The target is pyridoxamine 5'-phosphate oxidase from Burkholderiales, or possibly one domain of it, and we start with a 63-residue minibinder.

Target sequence: MGPAHGLSQALHHLIHGQRTATLGTLDADGEVSLSRVPYAVDLQGSSLIIHISALAAHTVHLQRHPRASLLIAEREVDGASVHALPRVSIDVQAKTCTDKVHQRHAQACYLERFPEAESMMQLGDFRFVRLLPLGARQVAGFGAARSLDASAIAQILCMVA

Starting design: GPFHIVPEEKLEALAEEVVAVTRRKVERDVRELGLDLSPEEIEERIERESEENYAMALSKIYN

Structure prediction before any mutation:
């Protein structure tokens, strides 16, 4: 196997192994706003799924400007170098699930990963949002970094491990 | 932005919805799983789970 396959396996492991991301959005003034979101992976749609409230600032930001960025990183461990911490920055297009087919699919994906969120599914102020990858920048370790176009990141999300 | 404070009346409405949703789920579980709980134990479970669900909803709102 080549080095690119190892980087792709590492990225797949990172995205599927972590449960939250930092989400970067633009507020009404064009300033960066950061929040933390749990996410599920939608293998069929090659995308990430978040479940967010109409009362949250990032929901309003995404409705105004549906381009955003996600940072997914491994947890820091005492004694381990932070400078090589595996991580990925993913540029995304947000699309709110407004029809029943997309809503049911997103709910299934989300509950598979977060079954404790079942009661949340009935709250009227919440909605599912699909985050469609446009590209990514991966750091897998020292000297192990690359940029990925939309097709490459989508394939990695859906890899068979 | 600078407008990330949620009006109190919206938080009150959310809390009421959370209790209603939680009650339906707990009552369904009691019925479908045949749980042998007293009325008092059912209300205690609804209260505890409502607090947990509300905390989860708030964490997603103020994230």
């Amino acid at each position: 196997m080549g080095p690119a396959h190892g980087l792709s396996q590492a990225l797949h492991h990172l995205i599927h192994g972590q449960r939250t991301a930092t989400l970067g959005t633009l507020d009404a003034d064009g300033e960066v706003s950061l929040s933390r979101v749990p996410y599920a992976v939608d293998l069929q749609g090659s995308s990430l799924i978040i479940h967010i409230s109409a009362l949250a600032a990032h929901t309003v930001h995404l409705q105004r400007h549906p381009r955003a960025s996600l940072l997914i990183a491994e947890r820091e461990v005492d004694g381990a170098s932070v400078h090589a911490l595996p991580r990925v920055s993913i540029d995304v297009q947000a699309k709110t699930c407004t029809d029943k087919v997309h809503q049911r699919h997103a709910q299934a994906c989300y509950l598979e990963r977060f079954p404790e969120a079942e009661s949340m599914m009935q709250l009227g102020d919440f909605r599912f949002v699909r985050l469609l990858p446009l590209g990514a920048r991966q750091v897998a370790g020292f000297g192990a970094a690359r940029s990925l176009d939309a097709s490459a990141i989508a394939q990695i999300l859906c890899m068979v491990a | 932005g600078p407008f990330h404070i949620v009006p109190e009346e919206k938080l009150e409405a959310l809390a009421e919805e959370v209790v209603a949703v939680t009650r339906r789920k707990v009552e369904r579980d009691v019925r479908e799983l045949g749980l042998d709980l007293s009325p008092e134990e059912i209300e205690e479970r609804i209260e505890r789970e409502s607090e947990e669900n509300y905390a989860m909803a708030l964490s997603k709102i103020y994230n």

The structures and binding effects here are all computed, not measured.

The binder lies against the target with two helices. On the first, Glu17, Val18 and Val21 gather around the target's Leu123, while Arg28 forms a salt bridge with the target's Glu118. On the second, Met56, Ala57 and Lys60 cover a patch that includes the target's Met120 and Phe126. The binder's Val6, Lys10 and Ile61 rest on the target's Leu55. This is our first working design, the one each new design builds on and is compared with until it is replaced.

## Design 1: the chain ends

With Gly1→Asn + Asn63→Gly, predicted affinity is higher. Asn1 makes no lasting contact. Position 63 stops leaning on the target's Ser35 and forms a backbone-to-backbone hydrogen bond with its Arg36. Glycine's flexibility may allow that pairing, though the mutations are not tested separately. Both enter the working design.

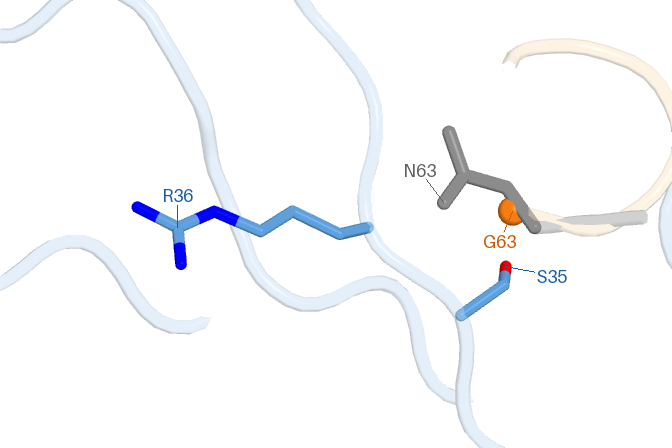
Asn63→Gly near the target's Ser35 and Arg36, with the old side chain gray, the new one orange and target residues blue. These views use one predicted model apiece and draw its polar contacts as dashes; a bond that most other predictions lack is treated as absent in the text.

## Design 2: positions 40 and 60

Glu40→Lys + Lys60→Arg leaves predicted affinity about the same. Position 40 stays off the interface. Arg60 keeps lysine's contacts with the target's His51, Tyr110, Met120 and Phe126, and adds Pro38 and the His51 backbone. More contacts bring no net gain, so neither mutation is kept.

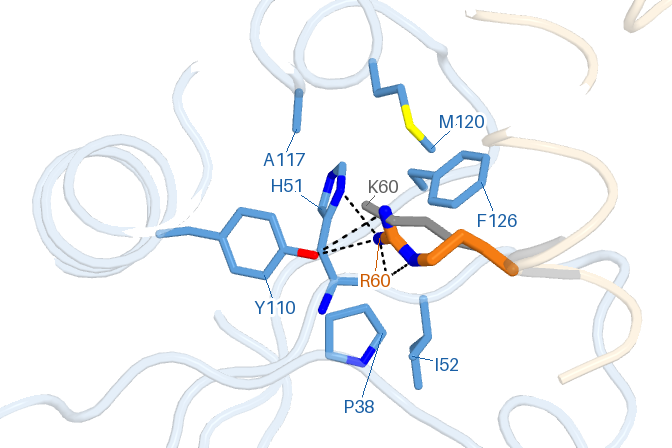
Lys60→Arg among the target's Pro38, His51, Tyr110, Met120 and Phe126.

## Design 3: position 2

Pro2→Arg performs much like the working design in silico. Proline has no steady partner, whereas arginine forms a salt bridge with the target's Asp27 and a hydrogen bond to its Val32 backbone. Perhaps bonds from an exposed chain end barely repay the loss of water and mobility. Proline stays.

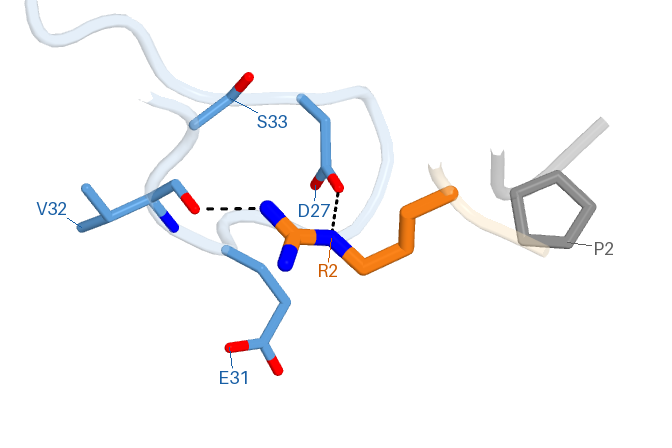
Pro2→Arg beside the target's Asp27 and Val32.

## Design 4: position 53

Asn53→Leu, on the second helix, is predicted to stabilize the complex. Asparagine only grazes the target's Ser119 and Met120, while leucine packs against both and reaches Leu123. The binder's Met56 and Ala57 give up some packing, and its Lys60 gains a hydrogen bond to the target's His51 backbone. Covering a greasy patch with a nonpolar side chain probably explains the benefit. Leu53 joins the working design.

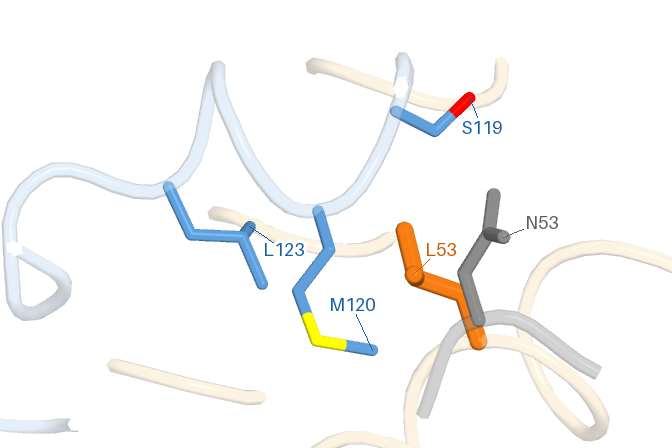
Asn53→Leu against the target's Ser119, Met120 and Leu123.

## Design 5: positions 17 and 61

Glu17→His + Ile61→Lys is expected to be a much weaker binder. Before, Glu17 touches the target's Leu123 and Gly124, and Ile61 its Ser53 and Leu55. Afterward, the binder has no reliable placement, so we cannot read new contacts. A charge against the target's Leu55 could be costly, but either mutation may be responsible. We drop both.

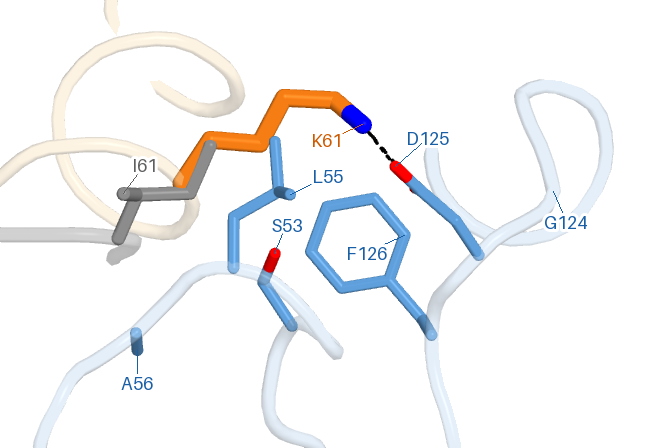
Ile61→Lys near the target's Ser53, Leu55 and Asp125.

## Design 6: positions 61 and 63

Ile61→Asn + Gly63→Trp underperforms badly in silico. Asn61 hydrogen-bonds to the target's Ser53 and still touches Leu55. Trp63 lies against the target's Arg36 but forfeits the backbone bond, and the binder's Lys60 loses its bond to the target's Tyr110. Bulk at the chain end may disturb this corner, though we cannot apportion blame. Neither mutation stays.

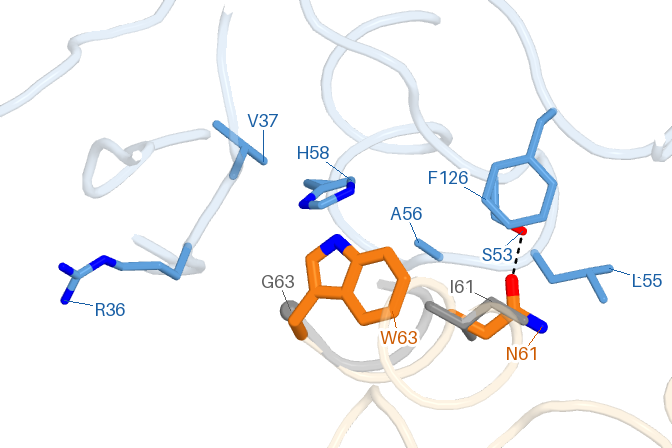
Ile61→Asn + Gly63→Trp by the target's Arg36, Ser53 and Leu55.

## Design 7: position 2 again

Pro2→Arg, now alongside the binder's Leu53, again leaves predicted affinity essentially level. The same bonds to the target's Asp27 and Val32 appear, and the working design is unchanged.

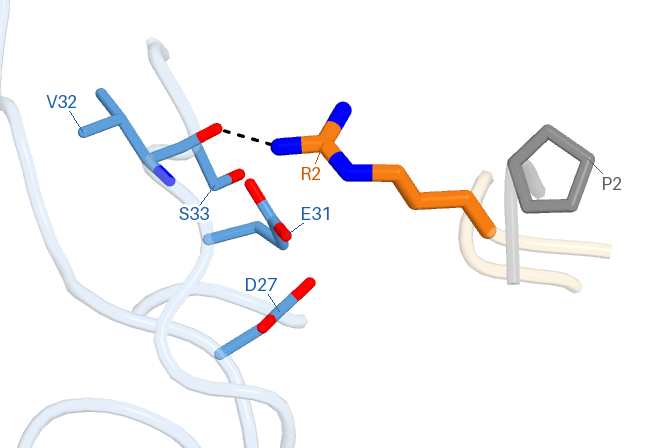
Pro2→Arg facing the target's Asp27 and Val32.

## Design 8: position 18

Val18→Trp is predicted to destabilize the complex severely. Like valine, tryptophan touches the target's Leu123, and it adds a hydrogen bond to Asp125. But look at the other binder residues: Leu14 gains packing, while Lys10 loses the target's Leu55, Glu17 loses Leu123, and Lys60 loses a bond to His51. The large ring probably shifts the binder out of its fit. We keep valine.

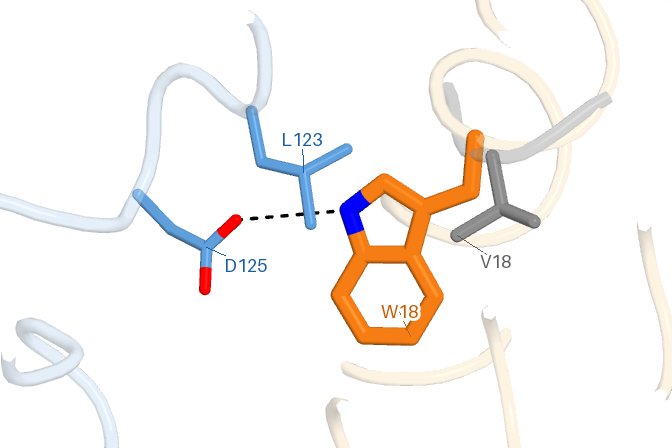
Val18→Trp beside the target's Leu123 and Asp125.

## Design 9: positions 14 and 61

For Leu14→Arg + Ile61→Val, predicted affinity hardly moves. Where leucine barely reaches the target, Arg14 bonds to its Ser53 and forms a salt bridge with Asp125. Val61 holds the target's Leu55 but lets go of Ser53, and the binder's Met56 and Lys60 each lose a contact. Gains and losses may cancel, and the pair is set aside.

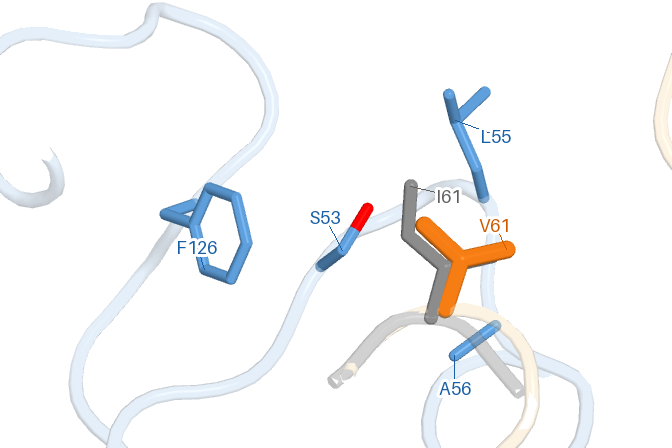
Ile61→Val near the target's Ser53 and Leu55.

## Design 10: positions 10 and 17

Lys10→Glu + Glu17→Pro is expected to be a weaker binder. Position 10 still rests on the target's Leu55. Pro17, however, loses the hydrogen bond to the target's Gly124 backbone and scarcely touches Leu123. Proline also strains helices, making it the likelier culprit, though the charge reversal may contribute. Both are discarded.

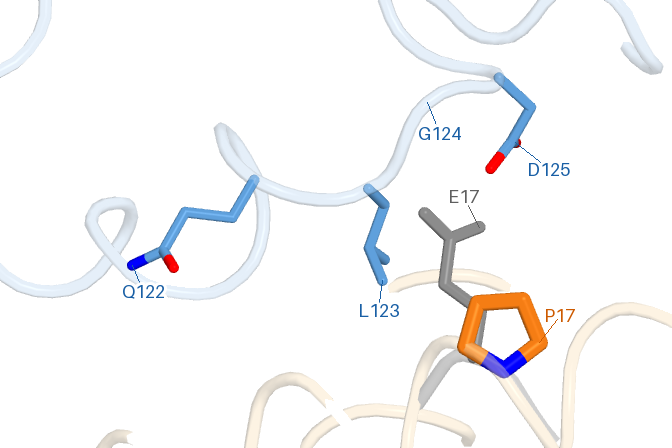
Glu17→Pro next to the target's Leu123 and Gly124.

## Design 11: positions 60 and 61

Lys60→Arg + Ile61→Met underperforms in silico. Arg60 adds packing on the target's Pro38 and retains the His51 backbone bond, but loses the side-chain bonds to His51 and Tyr110. Met61 touches the target's Leu55 but not Ser53. Since arginine appears without net cost in design 2, the long, flexible methionine is a suspect. Neither is carried forward.

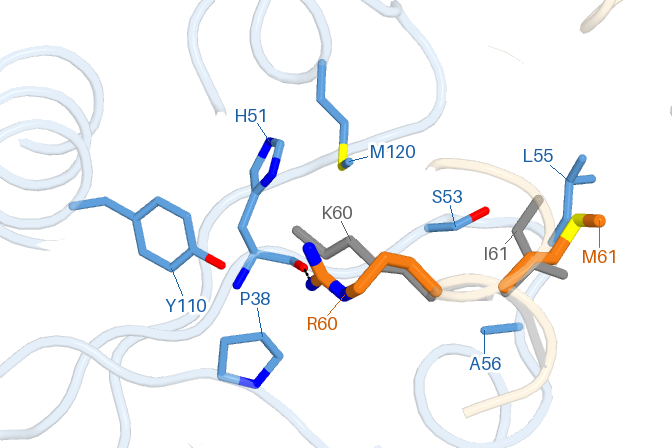
Lys60→Arg + Ile61→Met among the target's Pro38, His51, Leu55 and Tyr110.

## Design 12: positions 53 and 60

Predicted affinity is lower with Leu53→Asn + Lys60→Asp. Asn53 gives up leucine's packing, undoing design 4. The short, acidic Asp60 still touches the target's Met120 and Phe126 but makes none of lysine's hydrogen bonds. The reversion alone might explain the drop, despite added packing by the binder's Met56 and Ile61. The working design stands.

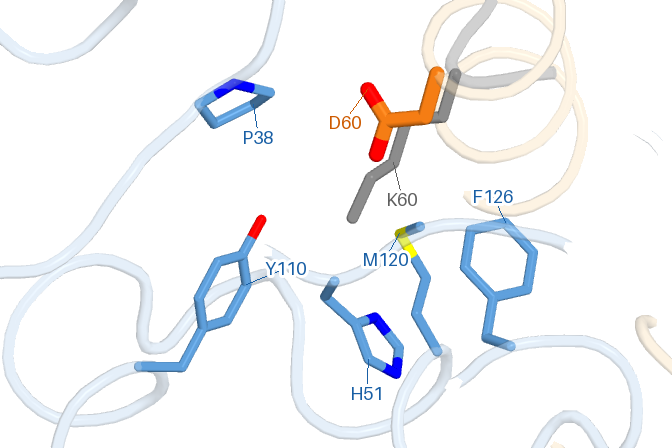
Lys60→Asp near the target's His51, Tyr110, Met120 and Phe126.

## Design 13: position 53

Leu53→His is predicted to destabilize the complex. Histidine touches and hydrogen-bonds to the target's Ser119 but abandons Met120 and Leu123, and the binder's Val21 comes away from Ser119. Leucine has now beaten two polar residues here, suggesting that nonpolar coverage matters more than a hydrogen bond. It stays.

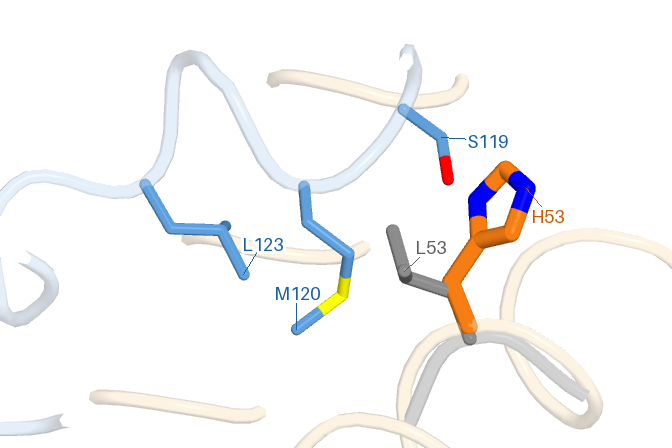
Leu53→His by the target's Ser119, Met120 and Leu123.

## Design 14: positions 17 and 25

With Glu17→Tyr + Lys25→Ser, predicted affinity is far lower. Tyr17 remains on the target's Leu123, but its hydrogen bond moves from the backbone of Gly124 to that of Gln122. Position 25 is marginal before and after. The binder's Val21 loses the target's Ser119 and Leu123, so the ring may be prying the helix away, though its effect is not isolated. We keep neither.

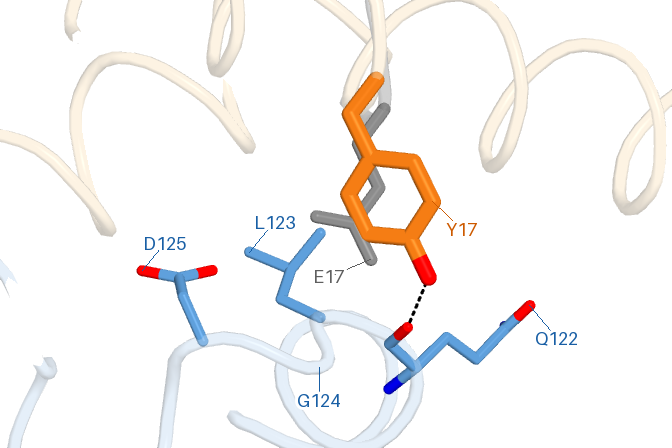
Glu17→Tyr beside the target's Gln122, Leu123 and Gly124.

## Design 15: position 21

Val21→Ala is expected to give a weaker binder. Valine spans the target's Ser119, Gln122 and Leu123, while alanine reaches only Gln122. The binder's Lys60 also slips off the target's Met120. Removing two methyl groups probably leaves a gap, and valine is retained.

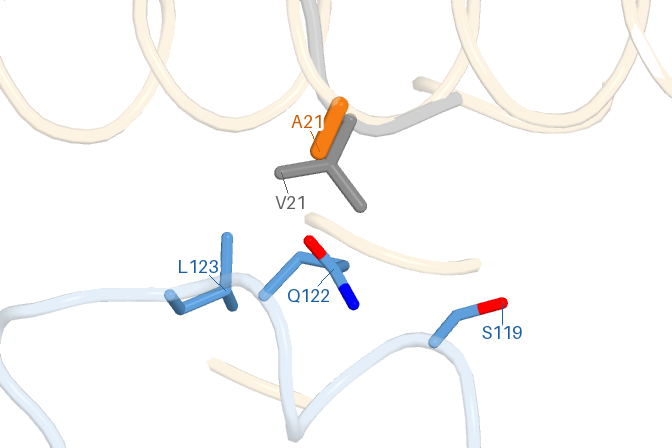
Val21→Ala against the target's Ser119, Gln122 and Leu123.

## Design 16: position 55

Ala55→Gly, on the binder's second helix, has little effect on predicted affinity. Neither residue steadily touches the target, which fits the result, although the binder's Met56 loses contact with the target's Met120. Alanine remains.

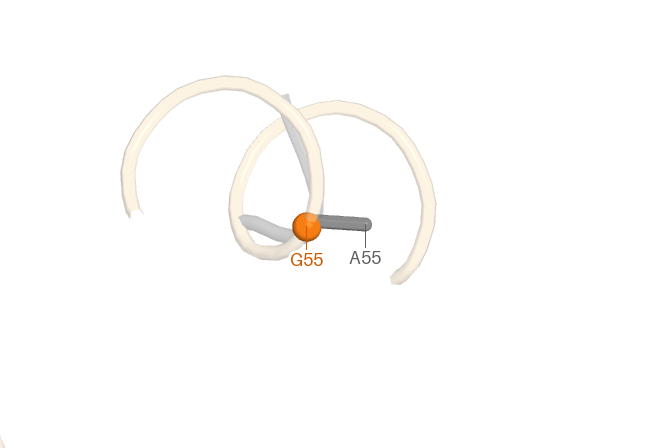
Ala55→Gly, with no target residue near enough to be drawn.

## Design 17: position 17

Glu17→Asp outperforms the working design in silico. Aspartate preserves the packing on the target's Leu123 and the bond to its Gly124 backbone. What disappears is the close approach to the target's Asp125, another negative charge. A side chain one carbon shorter seems to ease repulsion while keeping the useful contacts. We adopt Asp17.

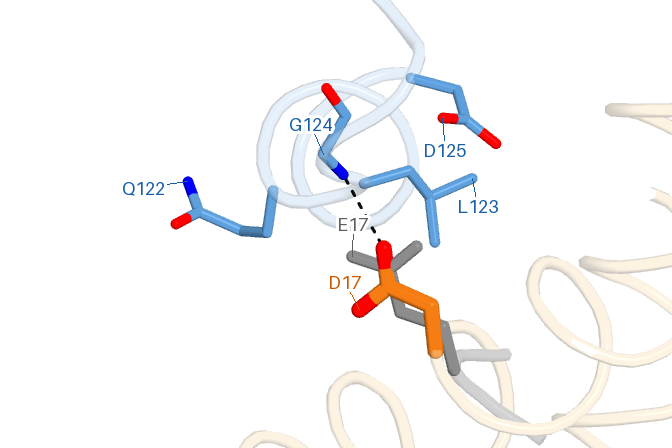
Glu17→Asp near the target's Leu123, Gly124 and Asp125.

## Design 18: position 2 again

Pro2→Arg, this time with the binder's Asp17 in place, is predicted neither to stabilize nor to destabilize the complex appreciably. Arginine again reaches the target's Asp27 and Val32, and again we leave it out.

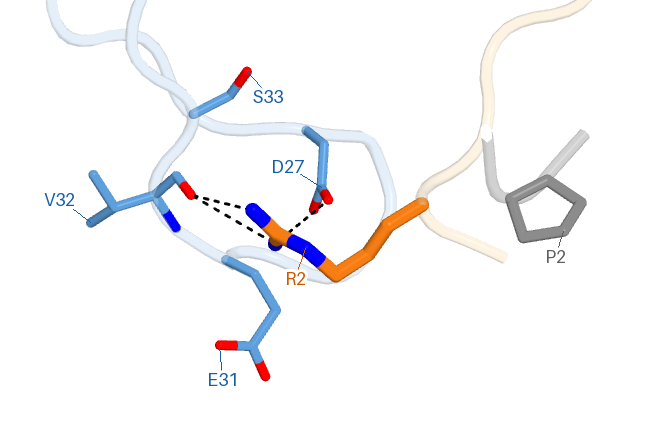
Pro2→Arg close to the target's Asp27 and Val32.

## Design 19: positions 60 and 61

Lys60→Arg + Ile61→Thr is expected to be a stronger binder. Arg60 packs on the target's Pro38, Met120 and Phe126 and bonds to the His51 backbone, giving up lysine's side-chain bonds to His51 and Tyr110. Thr61 keeps the target's Leu55 but not Ser53. These are the same partners as in design 11, so contacts do not explain the opposite outcome. Compact threonine may suit arginine better than methionine does, but Asp17 is also new since then. Both mutations are kept.

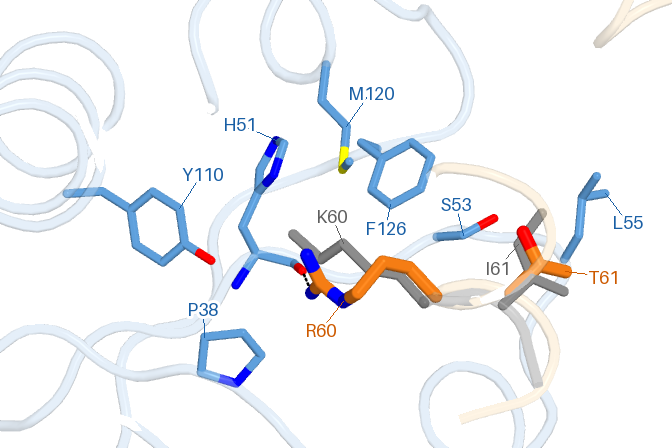
Lys60→Arg + Ile61→Thr among the target's Pro38, His51, Leu55, Met120 and Phe126.

## What this target wants

Design 19 is the best overall. It carries Gly1→Asn + Glu17→Asp + Asn53→Leu + Lys60→Arg + Ile61→Thr + Asn63→Gly, with a confidently modelled interface and far higher predicted affinity than the start.

Final design: NPFHIVPEEKLEALAEDVVAVTRRKVERDVRELGLDLSPEEIEERIERESEELYAMALSRTYG

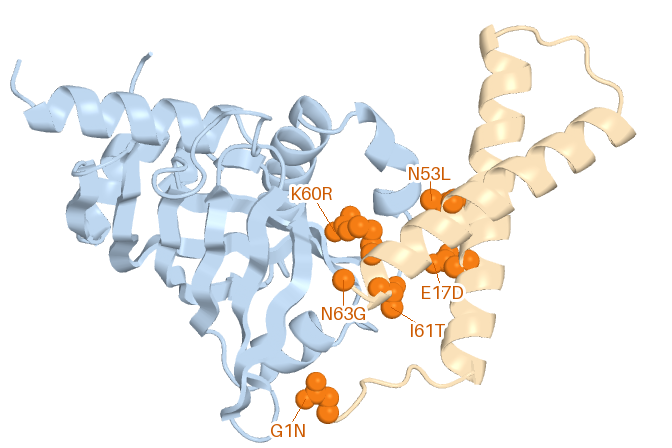
The final complex, with the target pale blue, the binder pale orange and side chains that differ from the start as orange spheres.

The predictions favor medium-sized nonpolar side chains around the target's Met120 and Leu123: leucine at binder position 53 and valines at 18 and 21. At binder position 17, they favor a short aspartate that bonds to the target's Gly124 backbone while staying clear of Asp125. At the binder's far end, they favor a long, basic residue at 60 lying across the target's Met120 and Phe126, best as arginine paired with threonine at 61 on the target's Leu55. Glycine at 63 goes with a backbone bond to the target's Arg36.

They disfavor a bulky ring at binder position 18, polar residues at 53 and trimming 21 to alanine. Rings or proline at 17, lysine, asparagine or methionine at 61, aspartate at 60 and tryptophan at 63 also warrant caution, though each is seen only in a pair. An extra salt bridge from binder position 2 brings no clear predicted gain, so the computed priority is a snug central fit with like charges kept apart.